Engineer: The target is Toxin, from Acetobacteraceae, and the binder is a nanobody; both chains are numbered sequentially.
Target sequence: MNRYILSQKADADVQQIAAVSLQRWGFARAEKYILSLHDAFNRLTDFPELGRDASHIRHGYRATEITSHIAFYRTTEAGVLIIRVLHARMDPRRHL
Starting binder: QVQLVESGGGLVQAGGSLRLSCAASGFQSGLHLLAWYRQAPGKEREWVAAIINQNQVEKYADSVKGRFTISRDNAKNTVYLQMNSLKPEDTAVYYCYVLGNEKYWGQGTQVTVSA

This is the structural model for those sequences.
């Protein structure tokens, strides 16, 4: 059974995204955005090749864009591990 | 399995106070967005307040600002709604809501505010 797991840092990333979204956009838009992140993570469990190769940053990593963010992940025996969820303007080498 | 259990509802006179609690269990990851909704008879369910993590980022619907306070105890995985200066129009079933990988709802607790 394929599934996704958020690393501790990815979980904190999503919580920070939720906090910023709630402050800036209010509840309804924040809710929609957080659901869209999880929808994207869940799709990776079925199609782990959807993201682009990100081995140039860290061996075995892949990356997928989700609106304003990029999720960095790797495949696992049980599915995928979401390593970080960074804003698209961030330098991933400084945060991975 | 995810479970949300509300408590603290009841009958109160206008101007009174109640404190609602929601105990959350069965989550495999952190609780991302926690909120209270309410539904009055014959009306659609409406958002009341939301809180995120221990930084206590909180937001309120205009109708309850200054009267209601949302808070959480991360050690107990419990969310609270302190309701002060209650009005008859606050009468509703109050629902705990948690957003993680999906939307999760409690079964609701009745709050009745008499004139």
């Amino acid at each position: 059974m394929n599934r996704y797991i958020l690393s501790q840092k990815a979980d904190a990333d999503v919580q920070q995204i939720a906090a910023v979204s709630l402050q800036r956009w209010g509840f309804a838009r924040a809710e929609k955005y957080i659901l869209s992140l999880h929808d994207a993570f869940n799709r990776l469990t079925d199609f782990p090749e959807l993201g682009r190769d990100a081995s140039h940053i860290r061996h075995g990593y892949r990356a997928t864009e989700i609106t304003s963010h990029i999720a960095f992940y790797r495949t696992t025996e049980a599915g995928v591990l979401i390593i970080r969820v960074l804003h698209a303007r961030m330098d991933p080498r400084r945060h991975l | 399995q995810v479970q949300l259990v509300e408590s603290g509802g009841g009958l109160v006179q206008a101007g009174g106070s109640l404190r609602l609690s929601c105990a959350a269990s069965g989550f495999q990851s952190g609780l991302h967005l926690l909120a209270w909704y309410r539904q009055a008879p014959g009306k659609e369910r409406e958002w009341v307040a939301a809180i995120i993590n221990q930084n206590q980022v909180e937001k309120y619907a205009d109708s309850v600002k200054g009267r209601f306070t949302i808070s959480r105890d991360n050690a107990k995985n419990t969310v609270y709604l302190q309701m002060n200066s209650l009005k008859p129009e606050d009468t509703a079933v109050y629902y705990c809501y948690v957003l993680g990988n999906e939307k999760y709802w409690g079964q609701g607790t009745q709050v009745t505010v008499s004139a």

Analyst: Every structure and every effect on binding discussed here is calculated from modelled interfaces, not measured by experiment.

Engineer: Round one makes three mutations: L to N at position 33 in CDR1, N to F at 53 in CDR2 and N to S at 101 in CDR3. L33 lies against the target's F27 and E31, N53 just grazes Q15 and A19, and N101 rests on H38. What happens?

Analyst: The trio is predicted to weaken binding greatly, so the start remains the running best. The modelled pose shifts: N33 meets only the target's L22, while F53 and S101 hold no steady contact. Binder H32 also loses its hydrogen bonds to D11 and H38. Probably polar N is a poor stand-in for greasy L beside F27.

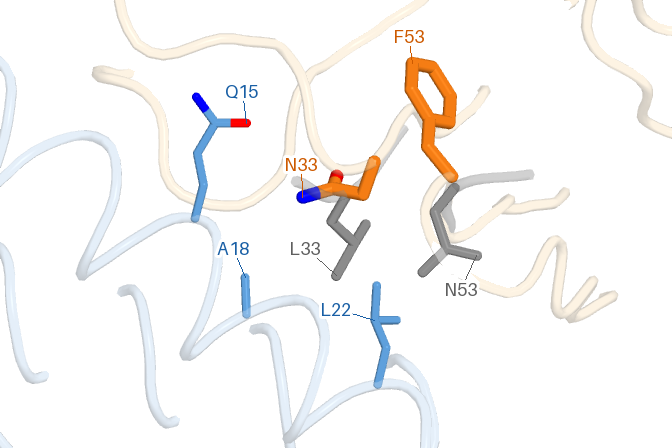
L to N at 33 and N to F at 53, old side chains gray and new ones orange, near the target's Q15, A18 and L22 in blue, with the old binder laid onto the new pose. Only one of the repeated predictions is pictured each time, with dashes for its possible hydrogen bonds; the discussion ignores those that don't recur across predictions.

Engineer: Round two has I to R at position 52 in CDR2, plus L to W at 99, G to L at 100 and K to T at 103, all in CDR3. I52 sits on the target's A18, A19 and L22; L99 on E31, I34 and L35. G100's backbone hydrogen-bonds to H38, and K103 has a salt bridge with E31 and touches L35.

Analyst: Together they are predicted to weaken binding severely, and the start stays in place. The model doesn't settle on a reliable placement, so no new contacts can be read. One plausible cause is R52, which would bring a charge to a greasy patch.

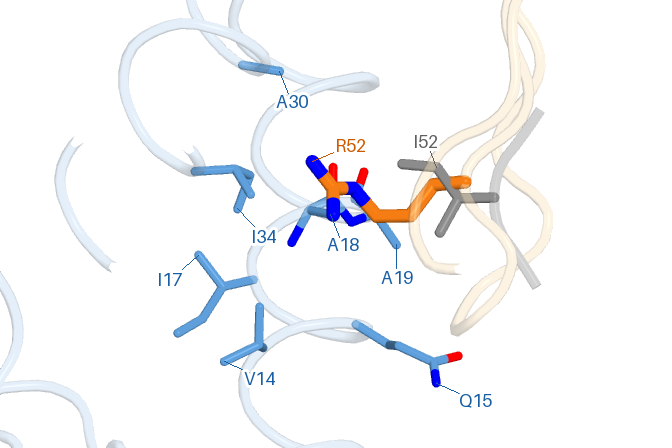
I to R at 52 near the target's A18, A19 and I34, with the variant laid onto the earlier design's pose.

Engineer: Round three combines A to N at 50, I to M at 52 and N to Y at 53, in CDR2, with L to V at 99. A50 touches the target's F27; the other three start with the contacts already described.

Analyst: This set is predicted to weaken binding, and isn't kept. N50 still meets F27, M52 keeps all its neighbours, and Y53 only brushes Q15. V99 gives up I34, and K103 loses its salt bridge with E31. That lost charge pairing may explain the drop.

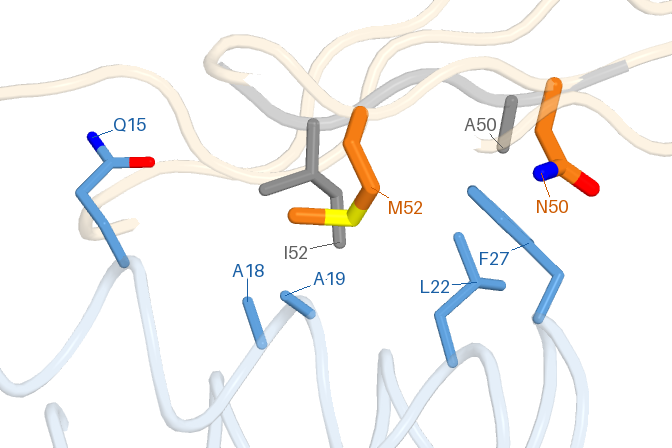
A to N at 50 and I to M at 52, near the target's A18, A19, L22 and F27.

Engineer: Round four takes G to R at 30, L to W at 33 and A to L at 35, in CDR1, with I to M at 52. G30 skims the target's D11 and Q15, and A35 touches F27.

Analyst: Binding is again predicted to weaken, so the start stands. Yet R30 gains a salt bridge with D11, and W33 spreads over A18, L22, F27, A30 and E31. L35 keeps F27, but M52 loses A18 and the framework's Y37 loses F27. Perhaps the added bulk crowds its neighbours.

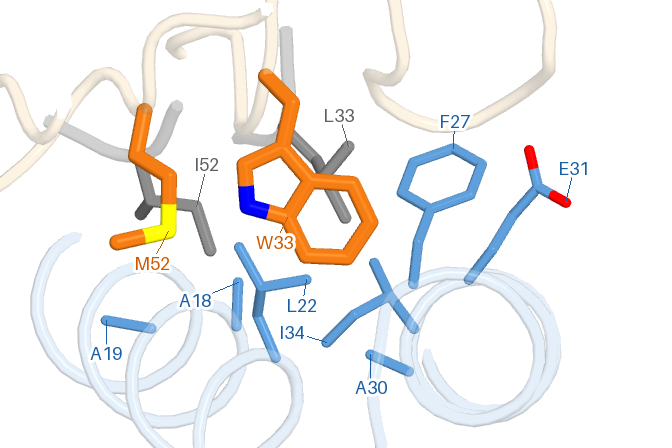
L to W at 33 and I to M at 52, near the target's A18, L22, F27 and E31.

Engineer: Round five tries L to F at 33, K to R at 59 in CDR2 and N to R at 101. K59 lies along the target's L22 and Q23.

Analyst: Predicted binding is about unchanged, and the mutations aren't carried forward. F33 reaches A18, L22, F27, A30 and I34. R59's side chain hydrogen-bonds to the backbone of L22 and Q23, and R101's to that of Y4. Against this, H32 loses D11, R101 leaves H38 and K103 leaves L35, so gains and losses may cancel.

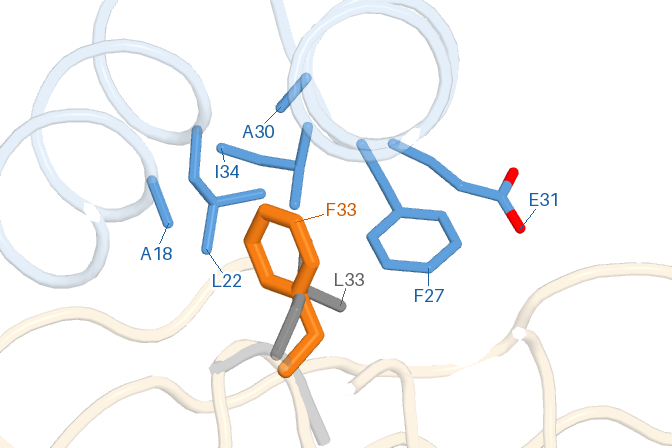
L to F at 33, near the target's A18, L22, F27, A30 and I34.

Engineer: Round six is G to T at 30, L to V at 33, A to G at 50 and G to D at 100. The old residues touch what they did before.

Analyst: The combination is predicted to weaken binding strongly; the start survives. T30 gains a hydrogen bond to the target's D11, and D100 keeps the backbone bond to H38. But V33 retains only F27, and G50 scarcely meets anything. The smaller side chains probably cover too little greasy surface.

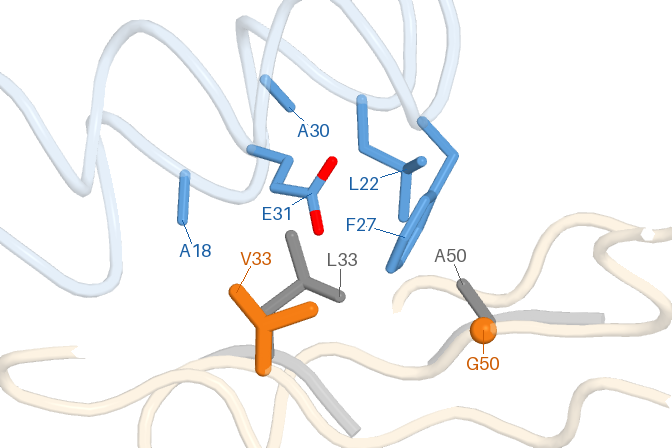
L to V at 33 and A to G at 50, near the target's L22, F27 and E31.

Engineer: Round seven pairs K to I at 59 with L to V at 99 and G to L at 100. Does more grease help?

Analyst: No, binding is predicted to weaken, and the start is retained. V99 holds on to the target's E31, I34 and L35, but I59 loses Q23 and L100 loses the backbone hydrogen bond to H38. The missing polar contacts are a likely reason.

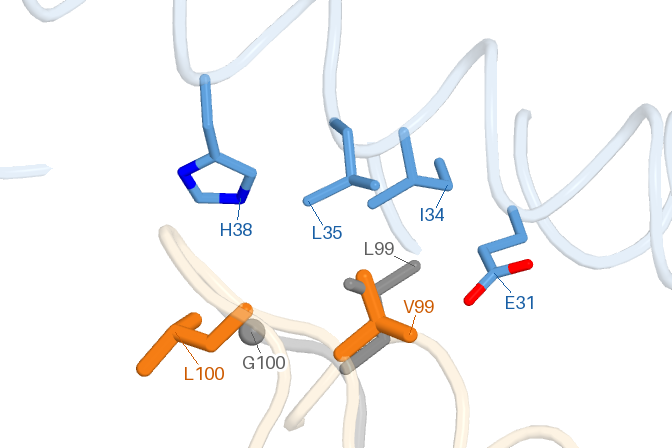
L to V at 99 and G to L at 100, near the target's E31, I34, L35 and H38.

Engineer: Round eight brings G to H at 30, A to F at 35 and N to S at 101.

Analyst: These are predicted to weaken binding markedly, leaving the start as the running best. H30 makes a backbone hydrogen bond to the target's D11, F35 still meets F27 and S101 still meets H38. Only A50's contact with F27 disappears. The contacts don't really explain so large a fall, though F35's bulk may disturb the packing.

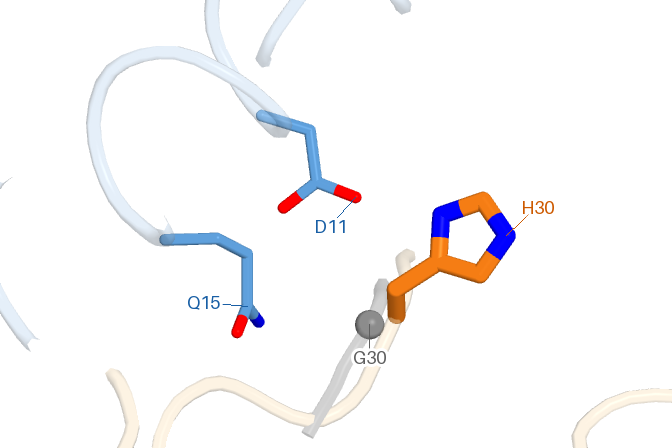
G to H at 30, near the target's D11 and Q15.

Engineer: Round nine changes L to P at 31 and H to V at 32 in CDR1, N to Y at 53, and G to S at 100. L31 and N53 make only marginal contact, while H32 hydrogen-bonds to the target's D11 and H38 and touches V14.

Analyst: This group is predicted to strengthen binding and becomes the running best. P31 gains a backbone hydrogen bond to Q15, and Q54 now rests on Q15. V32 meets V14 and I34, whereas Y53 only grazes Q15 and S100 loses the backbone bond to H38. Greasy V probably suits V14 and I34, though its share can't be separated.

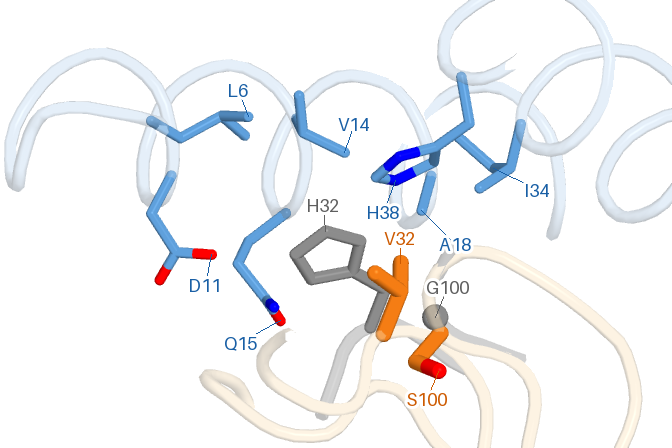
H to V at 32 and G to S at 100, near the target's V14, I34 and H38.

Engineer: Round ten, on that design, sets E to K at 58 in CDR2, then Y to K at 97, S to G at 100 and E to Q at 102 in CDR3. Y97 lies on the target's F27 and hydrogen-bonds to E31; the others make slight contacts.

Analyst: Binding is predicted to weaken, so round nine's design stays. K97 forms a salt bridge with E31 but leaves F27. G100 regains its backbone bond to H38, K58 still skims L22 and Q102 touches nothing steadily. The new charge pair may not repay the lost aromatic contact.

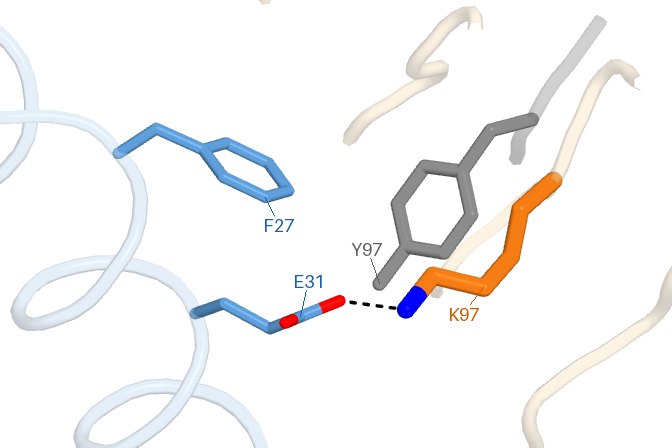
Y to K at 97, near the target's F27 and E31.

Engineer: Round eleven has G to S at 30, V to E at 32, Q to S at 54 in CDR2 and E to R at 102. Q54 rests on the target's Q15 and bonds to it through its backbone.

Analyst: Predicted binding hardly moves, and the running best is unchanged. E32 keeps V14 and I34 and gains a hydrogen bond to H38, but sits near the like-charged D11. S54 adds a second hydrogen bond to Q15, S30 and R102 contribute little, and N101 loses H38. Repulsion at D11 may offset the gains.

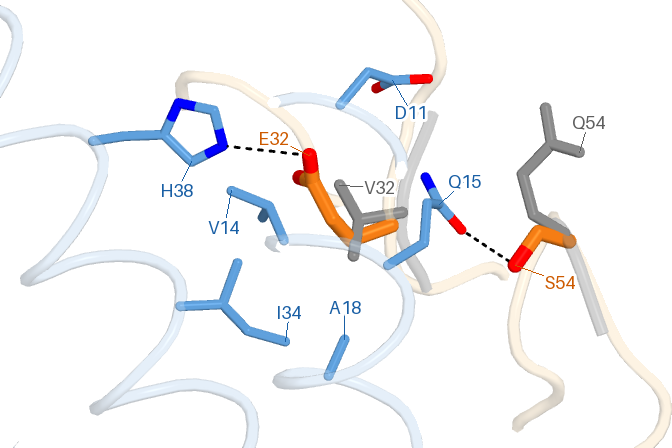
V to E at 32 and Q to S at 54, near the target's D11, V14, Q15 and H38.

Engineer: Round twelve stacks four CDR3 mutations: Y to K at 97, L to F at 99, S to Q at 100 and E to Y at 102.

Analyst: They are predicted to weaken binding heavily and are dropped. Y102 gains the target's L35 and a hydrogen bond to D39, and F99 swaps I34 for F27. K97, however, has no steady contact, and Q100 only brushes Y4 and H38. Losing Y97's aromatic and polar contacts is a likely contributor.

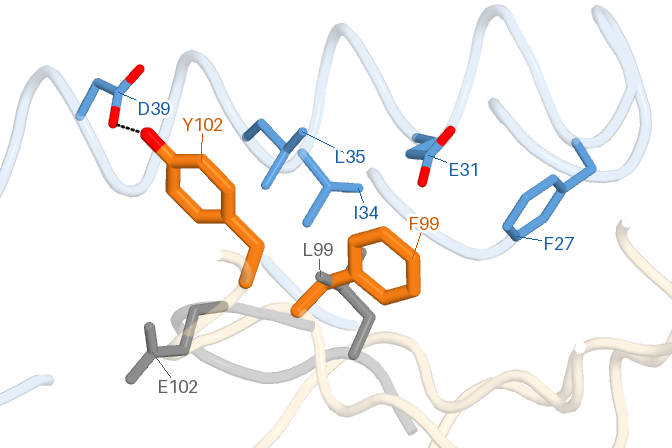
L to F at 99 and E to Y at 102, near the target's F27, E31, L35 and D39.

Engineer: Round thirteen is A to L at 50, Q to H at 54, Y to L at 97 and L to V at 99. A50 now touches the target's L22 as well as F27.

Analyst: Binding is predicted to weaken by a wide margin, so nothing carries over. L50 and V99 keep their partners, and H54 trades the backbone bond to Q15 for a hydrogen bond to D11. L97 merely grazes F27 and E31, perhaps because L cannot replace Y's hydrogen bond.

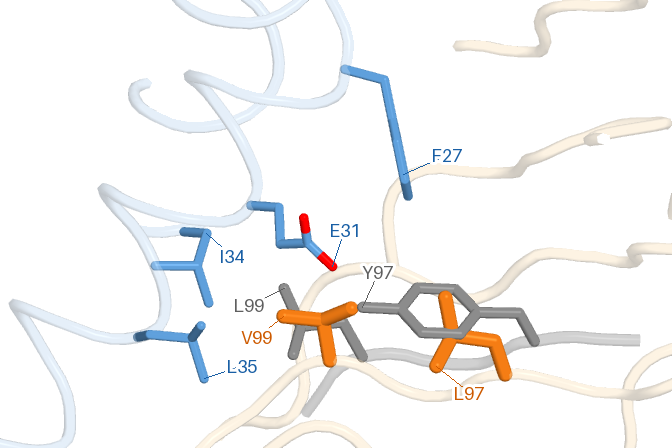
Y to L at 97 and L to V at 99, near the target's F27, E31, I34 and L35.

Engineer: Round fourteen offers V to P at 32, Y to R at 53, Q to S at 54 and N to D at 101.

Analyst: The set is predicted to weaken binding and is left out. R53 sits more firmly on the target's Q15, S54 bonds to it twice and D101 stays on H38. But P32 trades V14 and I34 for Q15, and P31 loses its backbone bond. The lost greasy contact at 32 may matter most.

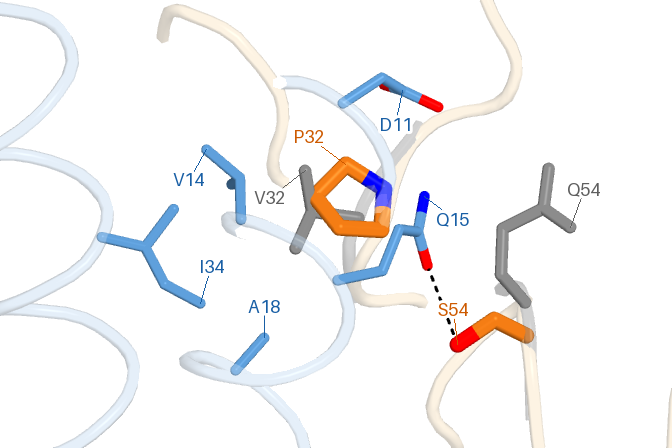
V to P at 32 and Q to S at 54, near the target's V14, Q15 and I34.

Engineer: Round fifteen tests L to I at 33, A to G at 35, L to F at 99 and N to V at 101. In the running best, L33 touches the target's A30 and E31.

Analyst: A large predicted weakening follows, and the running best holds. I33 meets only F27, G35 meets nothing, F99 loses E31 and V101 just skims Y4 and H38. G has no side chain to offer F27, which probably contributes.

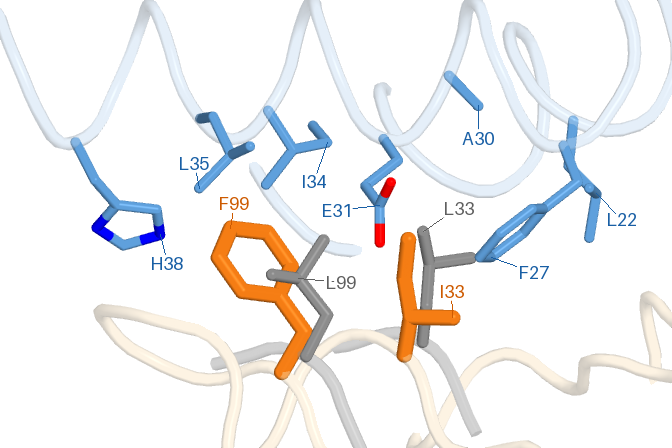
L to I at 33 and L to F at 99, near the target's F27, E31, I34 and L35.

Engineer: Round sixteen moves L to F at 33, A to V at 35, Y to H at 53 and V to L at 57 in CDR2. V57 covers the target's A19 and L22.

Analyst: Binding is predicted to weaken, so these go no further. F33 again covers A18, L22, F27, A30 and I34, V35 keeps F27, L57 adds Q23 and H53 changes little. Meanwhile V32 loses V14 and K103 loses its salt bridge with E31, a plausible cost.

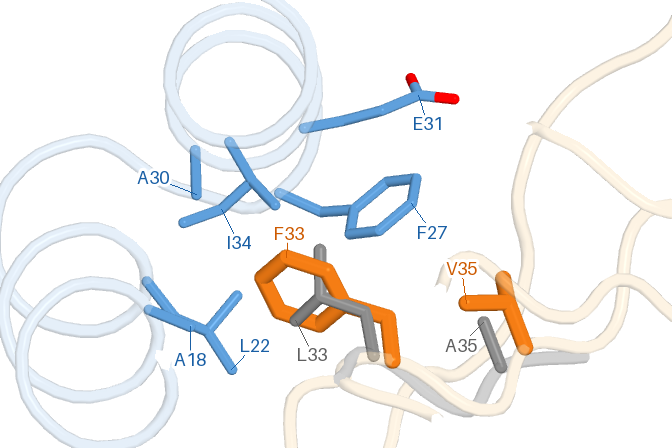
L to F at 33 and A to V at 35, near the target's A18, L22, F27 and I34.

Engineer: Round seventeen combines S to F at 29 and G to R at 30 in CDR1 with K to R at 103. Residues 29 and 30 have no steady contact, while K103 pairs with the target's E31 and touches L35.

Analyst: The three are predicted to strengthen binding, giving a new running best. F29 reaches Y4, L6 and H38, and R30 meets Q15 and forms a salt bridge with D11. R103 keeps its salt bridge but leaves L35. The added greasy and charged contacts in CDR1 probably help, though no variant isolates them.

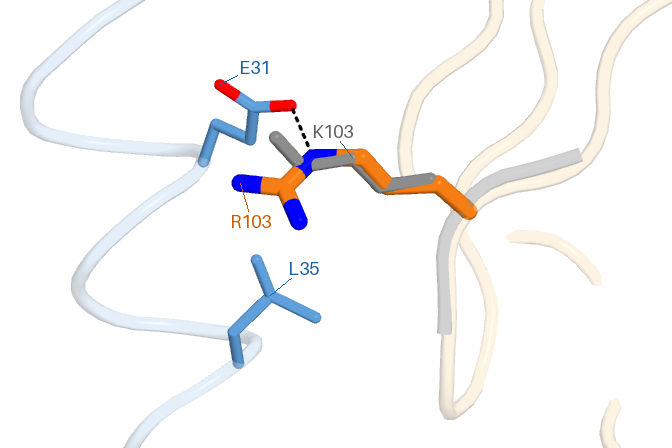
K to R at 103, near the target's E31 and L35.

Engineer: Which design finishes as the overall best?

Analyst: Round seventeen's, with predicted binding far stronger than the start's. It carries F29, R30, P31, V32, Y53, S100 and R103.
Final binder: QVQLVESGGGLVQAGGSLRLSCAASGFQFRPVLLAWYRQAPGKEREWVAAIIYQNQVEKYADSVKGRFTISRDNAKNTVYLQMNSLKPEDTAVYYCYVLSNERYWGQGTQVTVSA

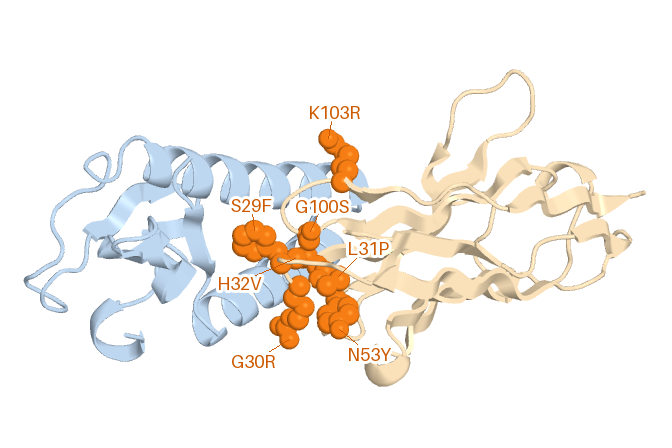
The whole final complex, target pale blue and binder pale orange, with the side chains that differ from the start as orange spheres.

Engineer: What does this target want from a binder?

Analyst: The predictions favor a greasy center with charges matched around it. Y97 should stay aromatic and able to hydrogen-bond, serving the target's F27 and E31; K and L there appear only in weakened rounds. Small A at 35 and 50 suits F27, since both larger and smaller replacements coincide with losses. I52 and V57 cover A19 and L22, and L99 covers I34 and L35; no substitute tried at these positions comes with a gain. L33 is also best kept: F is level once and weaker once, and the other replacements all accompany losses.

Near the target's acids, a basic residue at 103 answers E31, and R30 can answer D11, although R30 also appears in a weakened round. At 32, compact V fits V14 and I34; E is roughly level in its one round, and P coincides with a loss. F29 adds greasy contact by Y4 and L6. The things to avoid are a charge at 52, lost aromaticity at 97 and extra bulk around F27. Because mutations always came in groups, each of these lessons is a leaning, not a proven single effect.